# Exploring a minibinder for TraW, change by change

The target is the conjugal transfer protein TraW from Morganella sp. EGD-HP17.

Target sequence: DFKNRVIENTLRPAPVEGLETDTEPHTVWYDPAFTVRQDLADDKGRVFARKGQQVNPLESIAFAQTLYFLDADDPRQVAWMNAQKPATVRYKVILTRGNIREASDTLNTRIYFDQGGALTSQLGIRYIPAVVTQEGNRLRIVSAAMTEGQP

Starting minibinder sequence: MSLKEIIKLALRLVEEYKQSKNGDDSESFQEFKSKLKEEFRKITSNKETIELMRKIAYFFIILFGLQ

Predicted complex (target, then binder):
Amino acid sequence: DFKNRVIENTLRPAPVEGLETDTEPHTVWYDPAFTVRQDLADDKGRVFARKGQQVNPLESIAFAQTLYFLDADDPRQVAWMNAQKPATVRYKVILTRGNIREASDTLNTRIYFDQGGALTSQLGIRYIPAVVTQEGNRLRIVSAAMTEGQP
Amino acid sequence: MSLKEIIKLALRLVEEYKQSKNGDDSESFQEFKSKLKEEFRKITSNKETIELMRKIAYFFIILFGLQ
């Protein structure tokens, strides 16, 4: 009935589009820096940022977590996730496809979902499964190759 | 106020939003964005500085808002 369909849709959000299951390892970096578009001054007229200046939030604040992106409908990626040892105390398992409750039961951890591809599109992630960590003032994104599935 | 202090302020405001959301989950993201803008206005009237602070805050909200 309607209530069951609503619950089921909440537990299995629309899959993120534009991603590929990785067939060869990739390592890429995401640079969160942005460029100041105009000289910025405080209320006393003192310029504290100049046009063209780059601002990188990671220069001031640690990312301090590990993000895992995976398709939980792919048993190879679930097995891959089970084998991961997070580099940081805090980590998040973020699905790009799959049932959140089933993944939570299988992986025995809280499961997040990249709704509408907001995180993967922001980070430029194209290949899954992927691990995101901080490396210096950038985020390092490493994807892992999955072997072809077999009956 | 330096760029570094602006960045730390933006993070603090995001952390406060997350704590407020945990205690009251009726707040929409649009309501948070308005509150963020108002909090930044308490510190400066400069629109470009407010936009910079919002940009930094949104970076952290997107990457950390899964908490």
């Amino acid at each position: 009935d309607f209530k069951n369909r609503v619950i089921e849709n909440t537990l299995r959000p629309a899959p993120v589009e534009g991603l590929e299951t990785d067939t060869e390892p990739h390592t890429v970096w995401y640079d969160p820096a942005f460029t100041v578009r105009q000289d910025l001054a405080d209320d006393k007229g003192r310029v504290f940022a100049r046009k063209g200046q780059q601002v990188n939030p990671l220069e001031s604040i640690a990312f301090a977590q590990t993000l895992y992106f995976l398709d939980a409908d792919d048993p190879r990626q679930v097995a891959w996730m089970n084998a991961q040892k997070p580099a940081t105390v805090r980590y998040k398992v973020i699905l790009t496809r799959g049932n959140i409750r089933e993944a939570s039961d299988t992986l025995n951890t809280r499961i997040y979902f990249d709704q509408g591809g907001a995180l993967t599109s922001q980070l430029g992630i194209r290949y899954i499964p992927a691990v995101v960590t901080q490396e210096g003032n950038r985020l390092r994104i490493v994807s892992a190759a999955m072997t072809e599935g077999q009956p | 106020m330096s760029l570094k202090e602006i960045i730390k302020l933006a993070l603090r405001l995001v952390e406060e939003y997350k704590q407020s959301k945990n205690g009251d989950d009726s707040e929409s993201f649009q309501e948070f964005k308005s509150k963020l803008k108002e909090e930044f206005r308490k510190i400066t009237s400069n629109k470009e500085t407010i936009e910079l602070m919002r940009k930094i805050a949104y970076f952290f909200i997107i990457l950390f808002g899964l908490q």

Every structure and outcome here is a computed prediction rather than a laboratory measurement.

## 1. M1P/L3W

What happens with proline at the binder's N-terminus and tryptophan early in helix 1?

Prediction: M1P/L3W is predicted to destabilize the complex. Binder L3 originally rests against target F48 and V55, while M1 only grazes target D42 and F48. The mutant cannot be placed reliably. Tryptophan may be too bulky, but the proline could also be responsible.

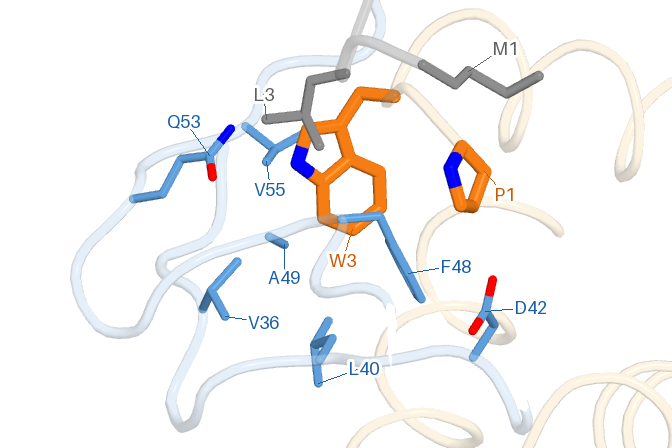
M1P/L3W near target D42, F48 and V55, with old side chains gray, new ones orange and target residues blue. Dashes in these pictures mark polar contacts in a single prediction; the text goes by what most predictions agree on, which may be fewer bonds.

## 2. L63H

Can histidine stand in for leucine late in helix 3?

Prediction: L63H is predicted to impair binding. The leucine nestles against target F63 and L123 and makes a backbone hydrogen bond with target Q65. With histidine, no dependable binding mode emerges, which suggests that a polar ring suits this hydrophobic patch poorly.

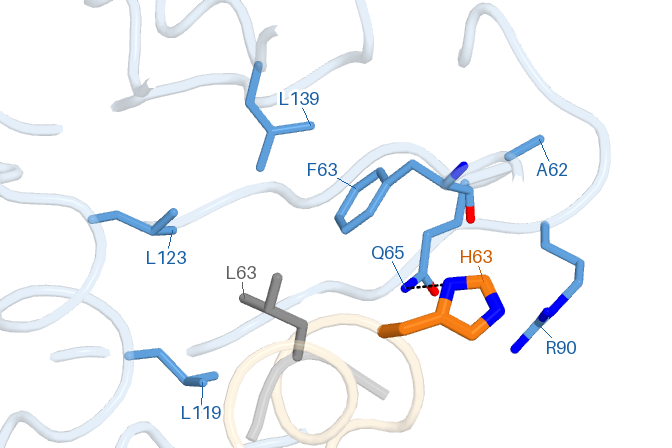
L63H beside target F63, Q65, L119 and L123.

## 3. L3E/L66E

How does the binder fare with glutamates in helix 1 and the C-terminal loop?

Prediction: L3E/L66E is expected to destabilize the complex. Binder L3 covers target F48 and V55, and binder L66 lies against target I94, Y112 and L119. The mutant's placement is uncertain. Burying a charge at either nonpolar site would probably be costly.

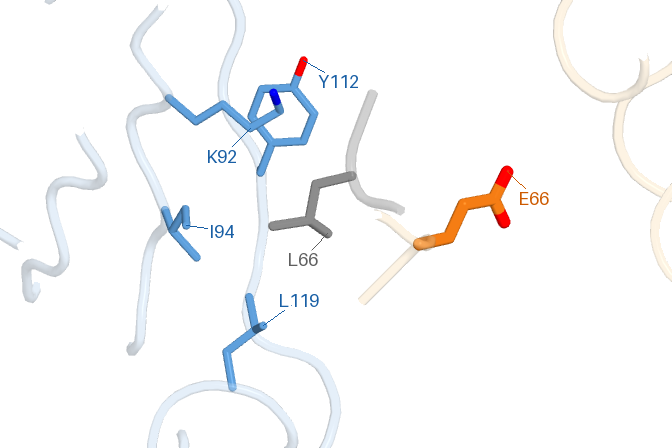
L66E laid onto the earlier design's pose, near target K92, I94, Y112 and L119.

## 4. N46V/L66Y

What about valine in the loop before helix 3, with tyrosine at position 66?

Prediction: N46V/L66Y is predicted to impair binding. Binder N46 only brushes target A41 and D43, whereas L66 sits snugly on target I94, Y112 and L119. Tyrosine might not fit the leucine's space, but with paired changes and no trustworthy structure, that remains a guess.

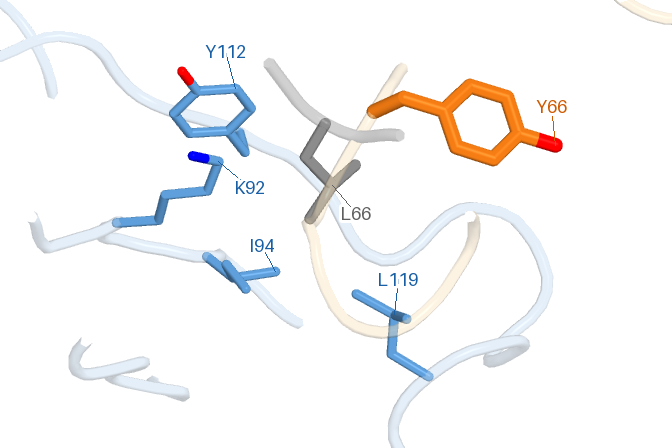
L66Y among target K92, I94, Y112 and L119.

## 5. T44H/Q67Y

How do aromatic rings behave at these two loop positions?

Prediction: A less stable complex is predicted for T44H/Q67Y. Binder T44 hydrogen-bonds to target D43, and Q67 lightly touches target K92, R110 and Y112. Histidine may be unable to reproduce threonine's bond, though the mutant's pose is too uncertain to tell.

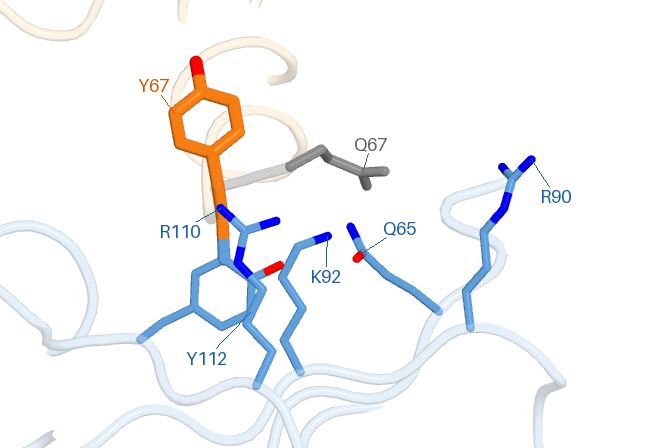
Q67Y near target K92, R110 and Y112.

## 6. K4L

What does trading a helix 1 lysine for leucine do?

Prediction: K4L is predicted to impair binding. Binder K4 makes only glancing contact with target S60, yet the mutant has no reliable placement, so the contacts do not explain the result. The starting sequence remains the best design so far.

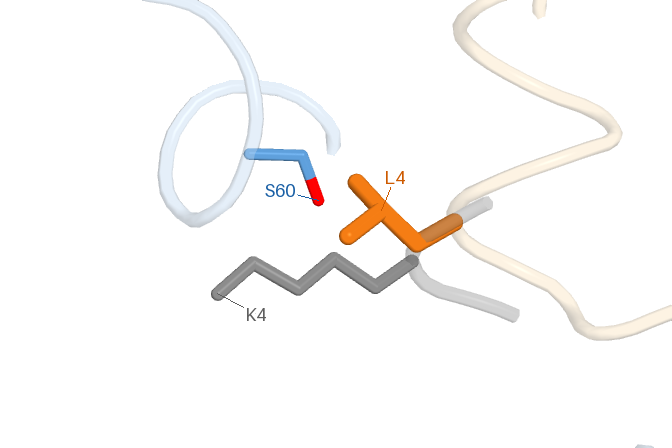
K4L next to target S60.

## 7. L3V/L11H

What if two leucines in helix 1 become valine and histidine?

Prediction: L3V/L11H is predicted to improve binding and becomes the best design so far. Binder V3 keeps the leucine's contact with target V55 but gives up target F48 in this model. Binder H11 leans on target I61, as L11 did. These contacts offer no clear reason for the gain, and neither change can be credited alone.

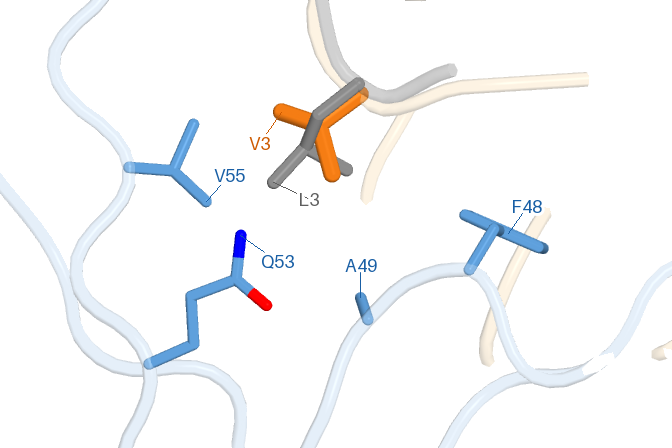
L3V beside target F48, A49, Q53 and V55.

## 8. S2L/N46L

How do leucines fare in place of two polar loop residues?

Prediction: S2L/N46L is predicted to destabilize the complex. Binder S2 skims target F48, while L2 finds no lasting partner. Binder position 46 goes from grazing target L40 to resting on target A41 and D42. Despite that added contact, hydrophobic side chains may be poorly suited to these loops.

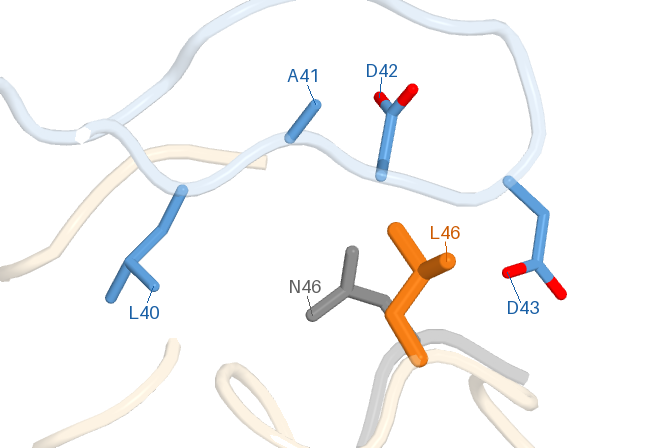
N46L near target L40, A41, D42 and D43.

## 9. H11V/I62L

What follows from valine at position 11 in helix 1 and leucine at position 62 in helix 3?

Prediction: H11V/I62L is expected to impair binding. Position 11 still meets target I61, and position 62 still meets target L119 and Q122. Elsewhere, binder I7, K55 and F59 lose contact with target V55, F34 and L58, respectively. The new shapes may shift how the helices sit.

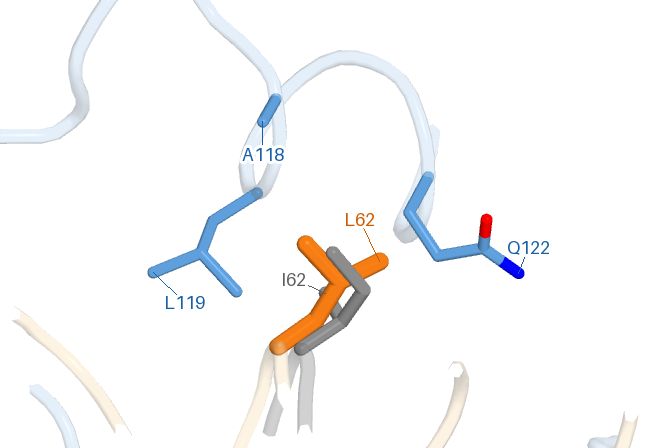
I62L against target A118, L119 and Q122.

## 10. L52F

What does an aromatic ring do at position 52 in helix 3?

Prediction: L52F is predicted to stabilize the complex and is carried forward. Leucine touches target F34 and L40; phenylalanine keeps both and also reaches target F48 and V55. Binder T49 gains a hydrogen bond to the backbone of target A41, although binder I7 and L63 part from target V55 and F63, respectively. The larger ring probably fills this hydrophobic hollow more completely.

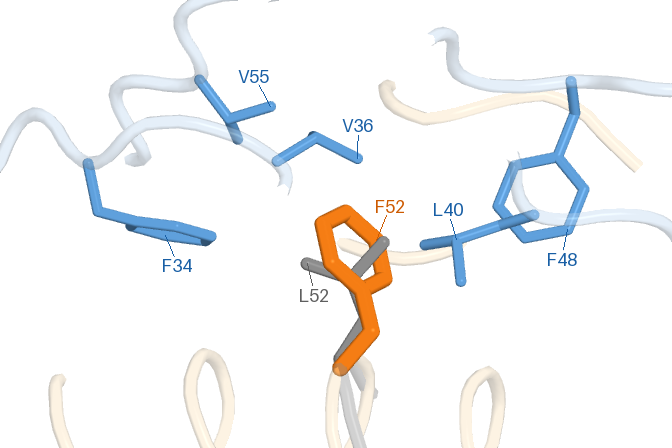
L52F among target F34, V36, L40, F48 and V55.

## 11. I7V/F59W

How does a smaller side chain in helix 1 combine with a larger one in helix 3?

Prediction: I7V/F59W is predicted to improve binding, and both changes join the best design so far. Binder V7 retains isoleucine's contacts with target P57 and S60. Like phenylalanine, W59 lies on target P32, P57 and L58, but it adds target F34 and a hydrogen bond to target Y30.

Nearby, binder F52 exchanges target F34 and F48 for V36, binder K55 leaves target F34, and binder L63 regains target F63. Tryptophan's broad ring and NH donor plausibly explain the gain, though V7 may contribute.

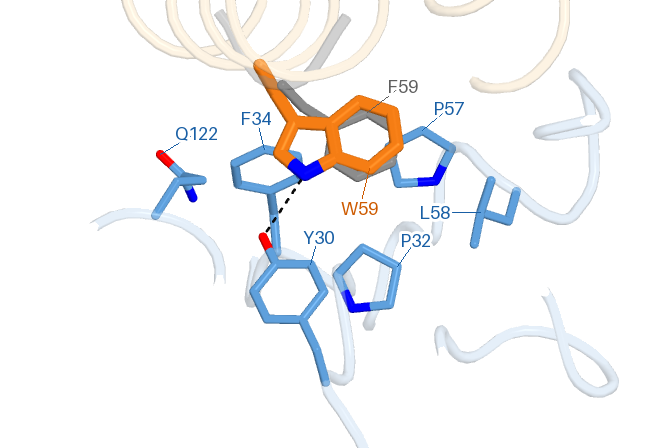
F59W with target Y30, P32, F34, P57 and L58.

## 12. S28T/T49V

What if a loop serine gains a methyl group while a helix 3 threonine swaps its hydroxyl for one?

Prediction: S28T/T49V is predicted to destabilize the complex. Position 28 has no consistent target contact in either form, and V49 touches target L40 and F48 just as threonine does. However, binder S45 loses a hydrogen bond to target D43, the packing of binder F52 and W59 shifts, and binder K18 approaches the like charges of target R90 and K92. Any of these could count against it.

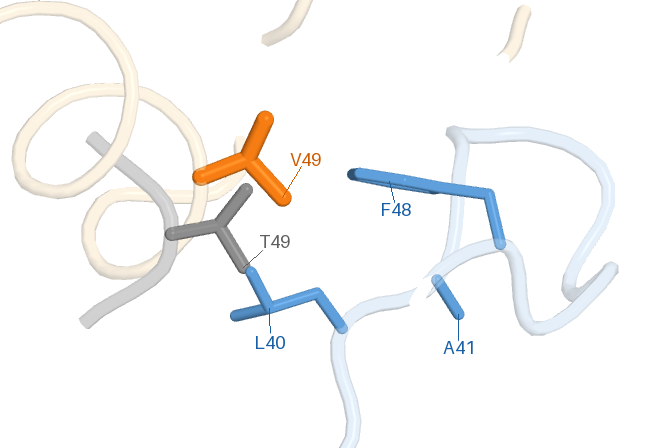
T49V beside target L40, A41 and F48.

## 13. E48N/I62L

What happens when I62L is paired with removing a charge early in helix 3?

Prediction: E48N/I62L leaves predicted binding about the same and is not kept. Binder N48 rests on target Q38 as glutamate did, while L62 adds target A118 to L119 and Q122. Extra contacts elsewhere, including binder M1 on target F48, bring no clear benefit. This hints that H11V was the liability in mutant 9, although the surrounding sequence differs.

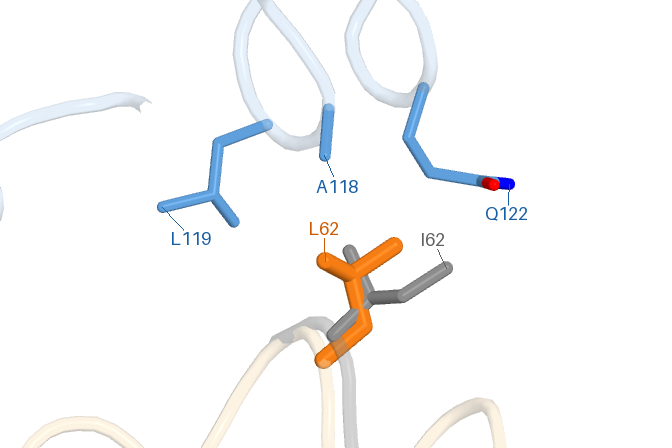
I62L near target A118, L119 and Q122.

## 14. E48N/I56L

And if E48N accompanies an isoleucine-to-leucine change midway along helix 3?

Prediction: With E48N/I56L, the modelled complex is about as stable as before, so the best design so far stands. Position 48 stays on target Q38, position 56 stays on target F34, and binder F52 returns to that same ring. Neither the charge at 48 nor the branching at 56 appears critical.

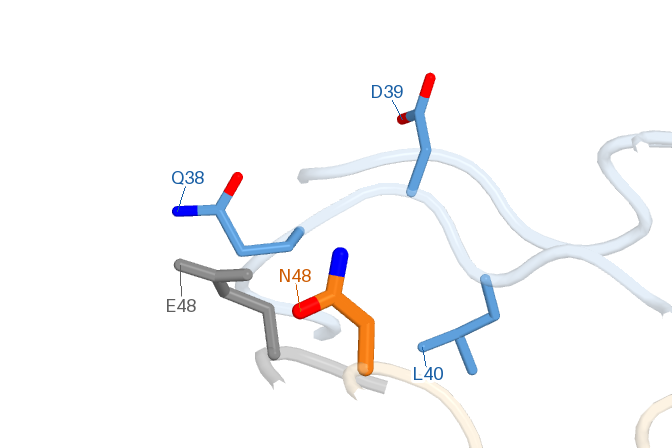
E48N alongside target Q38, D39 and L40.

## 15. I43V/L63V

What does shortening a side chain to valine in both helix 2 and helix 3 do?

Prediction: I43V/L63V makes little difference to predicted binding and is not adopted. Position 43 only brushes target D43 either way. Binder V63 keeps target F63 but no longer reaches L123, while binder F64 picks up target L58. Position 63 seems to tolerate a smaller nonpolar residue.

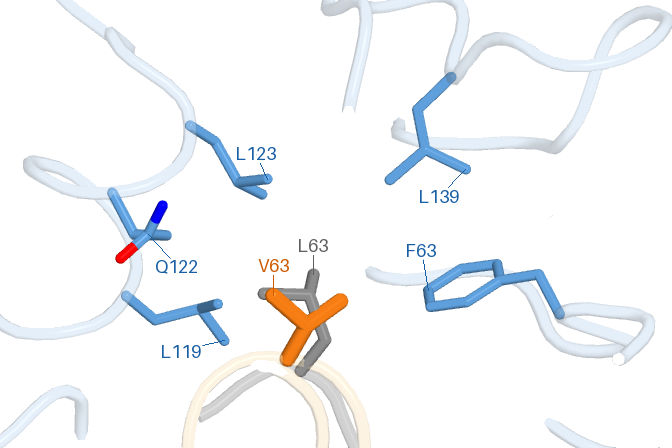
L63V near target F63, L119 and L123.

## 16. T49V

How does the helix 3 change from mutant 12 behave alone?

Prediction: T49V is predicted to impair binding. Valine preserves the contacts with target L40 and F48, but binder S45 loses its hydrogen bonds to target D43. Binder F52 also moves from target V36 to F34. Both mutants carrying T49V disturb the bonding at S45, suggesting that threonine's hydroxyl helps position the neighbouring loop.

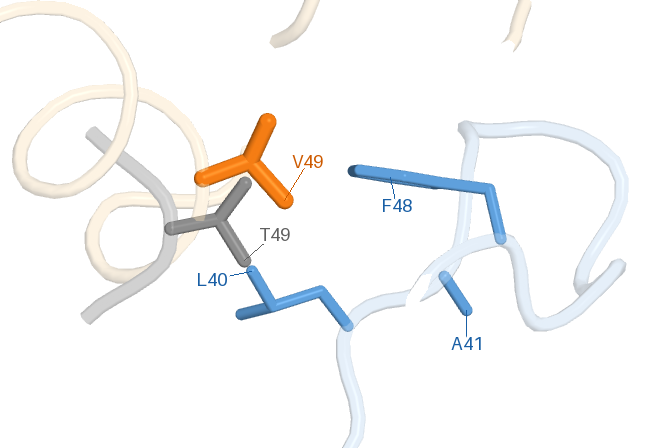
T49V with target L40, A41 and F48.

## 17. F60L

Can leucine take over from phenylalanine at position 60 in helix 3?

Prediction: F60L is predicted to destabilize the complex. The ring spans target P57 and I61, whereas leucine scarcely reaches I61. Binder W59 and L63 also lose target F34 and F63, respectively, and binder K18 nears target R90 and K92. Leucine is probably too small to support this part of the interface.

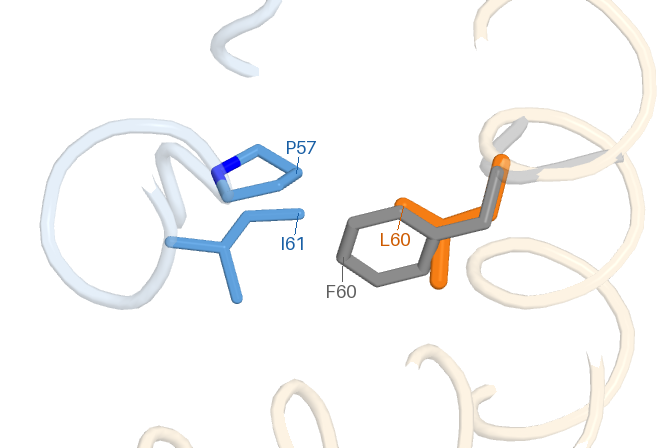
F60L beside target P57 and I61.

## 18. I62F/L63Y

What comes of two adjacent aromatic residues late in helix 3?

Prediction: I62F/L63Y is predicted to impair binding severely. Binder F62 adds target A118 to L119 and Q122. Binder Y63 keeps target L123, loses F63, gains L119, Q122 and Y30, and forms a hydrogen bond with Y30 and a backbone one with Q65.

Meanwhile, binder W59 loses its own bond to target Y30, and binder K18 nears target R90. The added bulk may disrupt a better arrangement, with tyrosine taking tryptophan's partner, but the effects of the two changes cannot be separated.

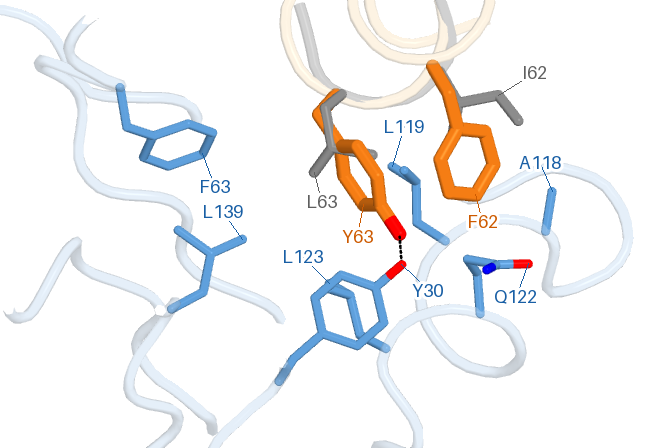
I62F/L63Y among target Y30, F63, A118, L119, Q122 and L123.

## The final design

The overall best is mutant 11, which carries L3V/I7V/L11H/L52F/F59W relative to the start. It is predicted to bind far better than the starting design, and its interface is modelled with confidence.

Final sequence: MSVKEIVKLAHRLVEEYKQSKNGDDSESFQEFKSKLKEEFRKITSNKETIEFMRKIAYWFIILFGLQ

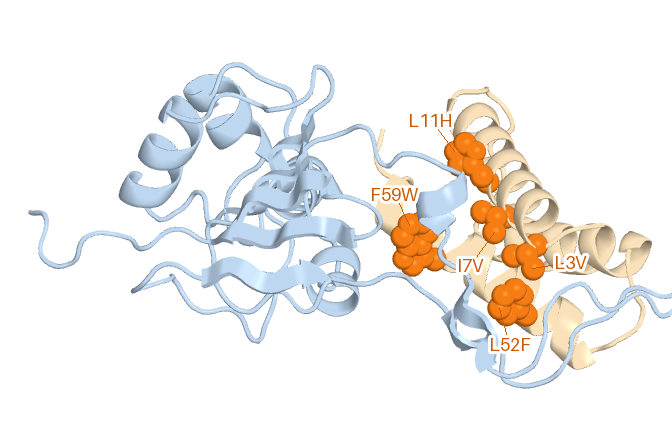
The whole final complex, with the target pale blue, the binder pale orange and side chains that differ from the start as orange spheres.

## What TraW wants from a binder

The predictions favor a hydrophobic face on helix 3, built around aromatic residues. Binder F52 sits on target V36, L40 and V55, and binder F60 on target P57 and I61; leucine does less well at either position. Binder W59, introduced together with V7, covers target P32, F34, P57 and L58 while hydrogen-bonding to target Y30.

Toward the C-terminus, the predictions favor aliphatic side chains: position 62 against target L119 and Q122, position 63 against target F63 and L123, and position 66 against target I94, Y112 and L119. On helix 1, valines at 3 and 7 and histidine at 11 suit the target surface around V55, P57 and I61. Binder T44 and S45 supply hydrogen bonds to target D43, apparently supported by threonine at 49.

The models argue against valine at 49, leucine at 4, histidine at 63 and especially paired aromatics at 62 and 63. Mutants containing glutamate or a large aromatic at 3 or 66 also fare poorly, though always alongside another change. Extra contacts alone do not ensure better predicted binding, so weigh each new one against what it displaces.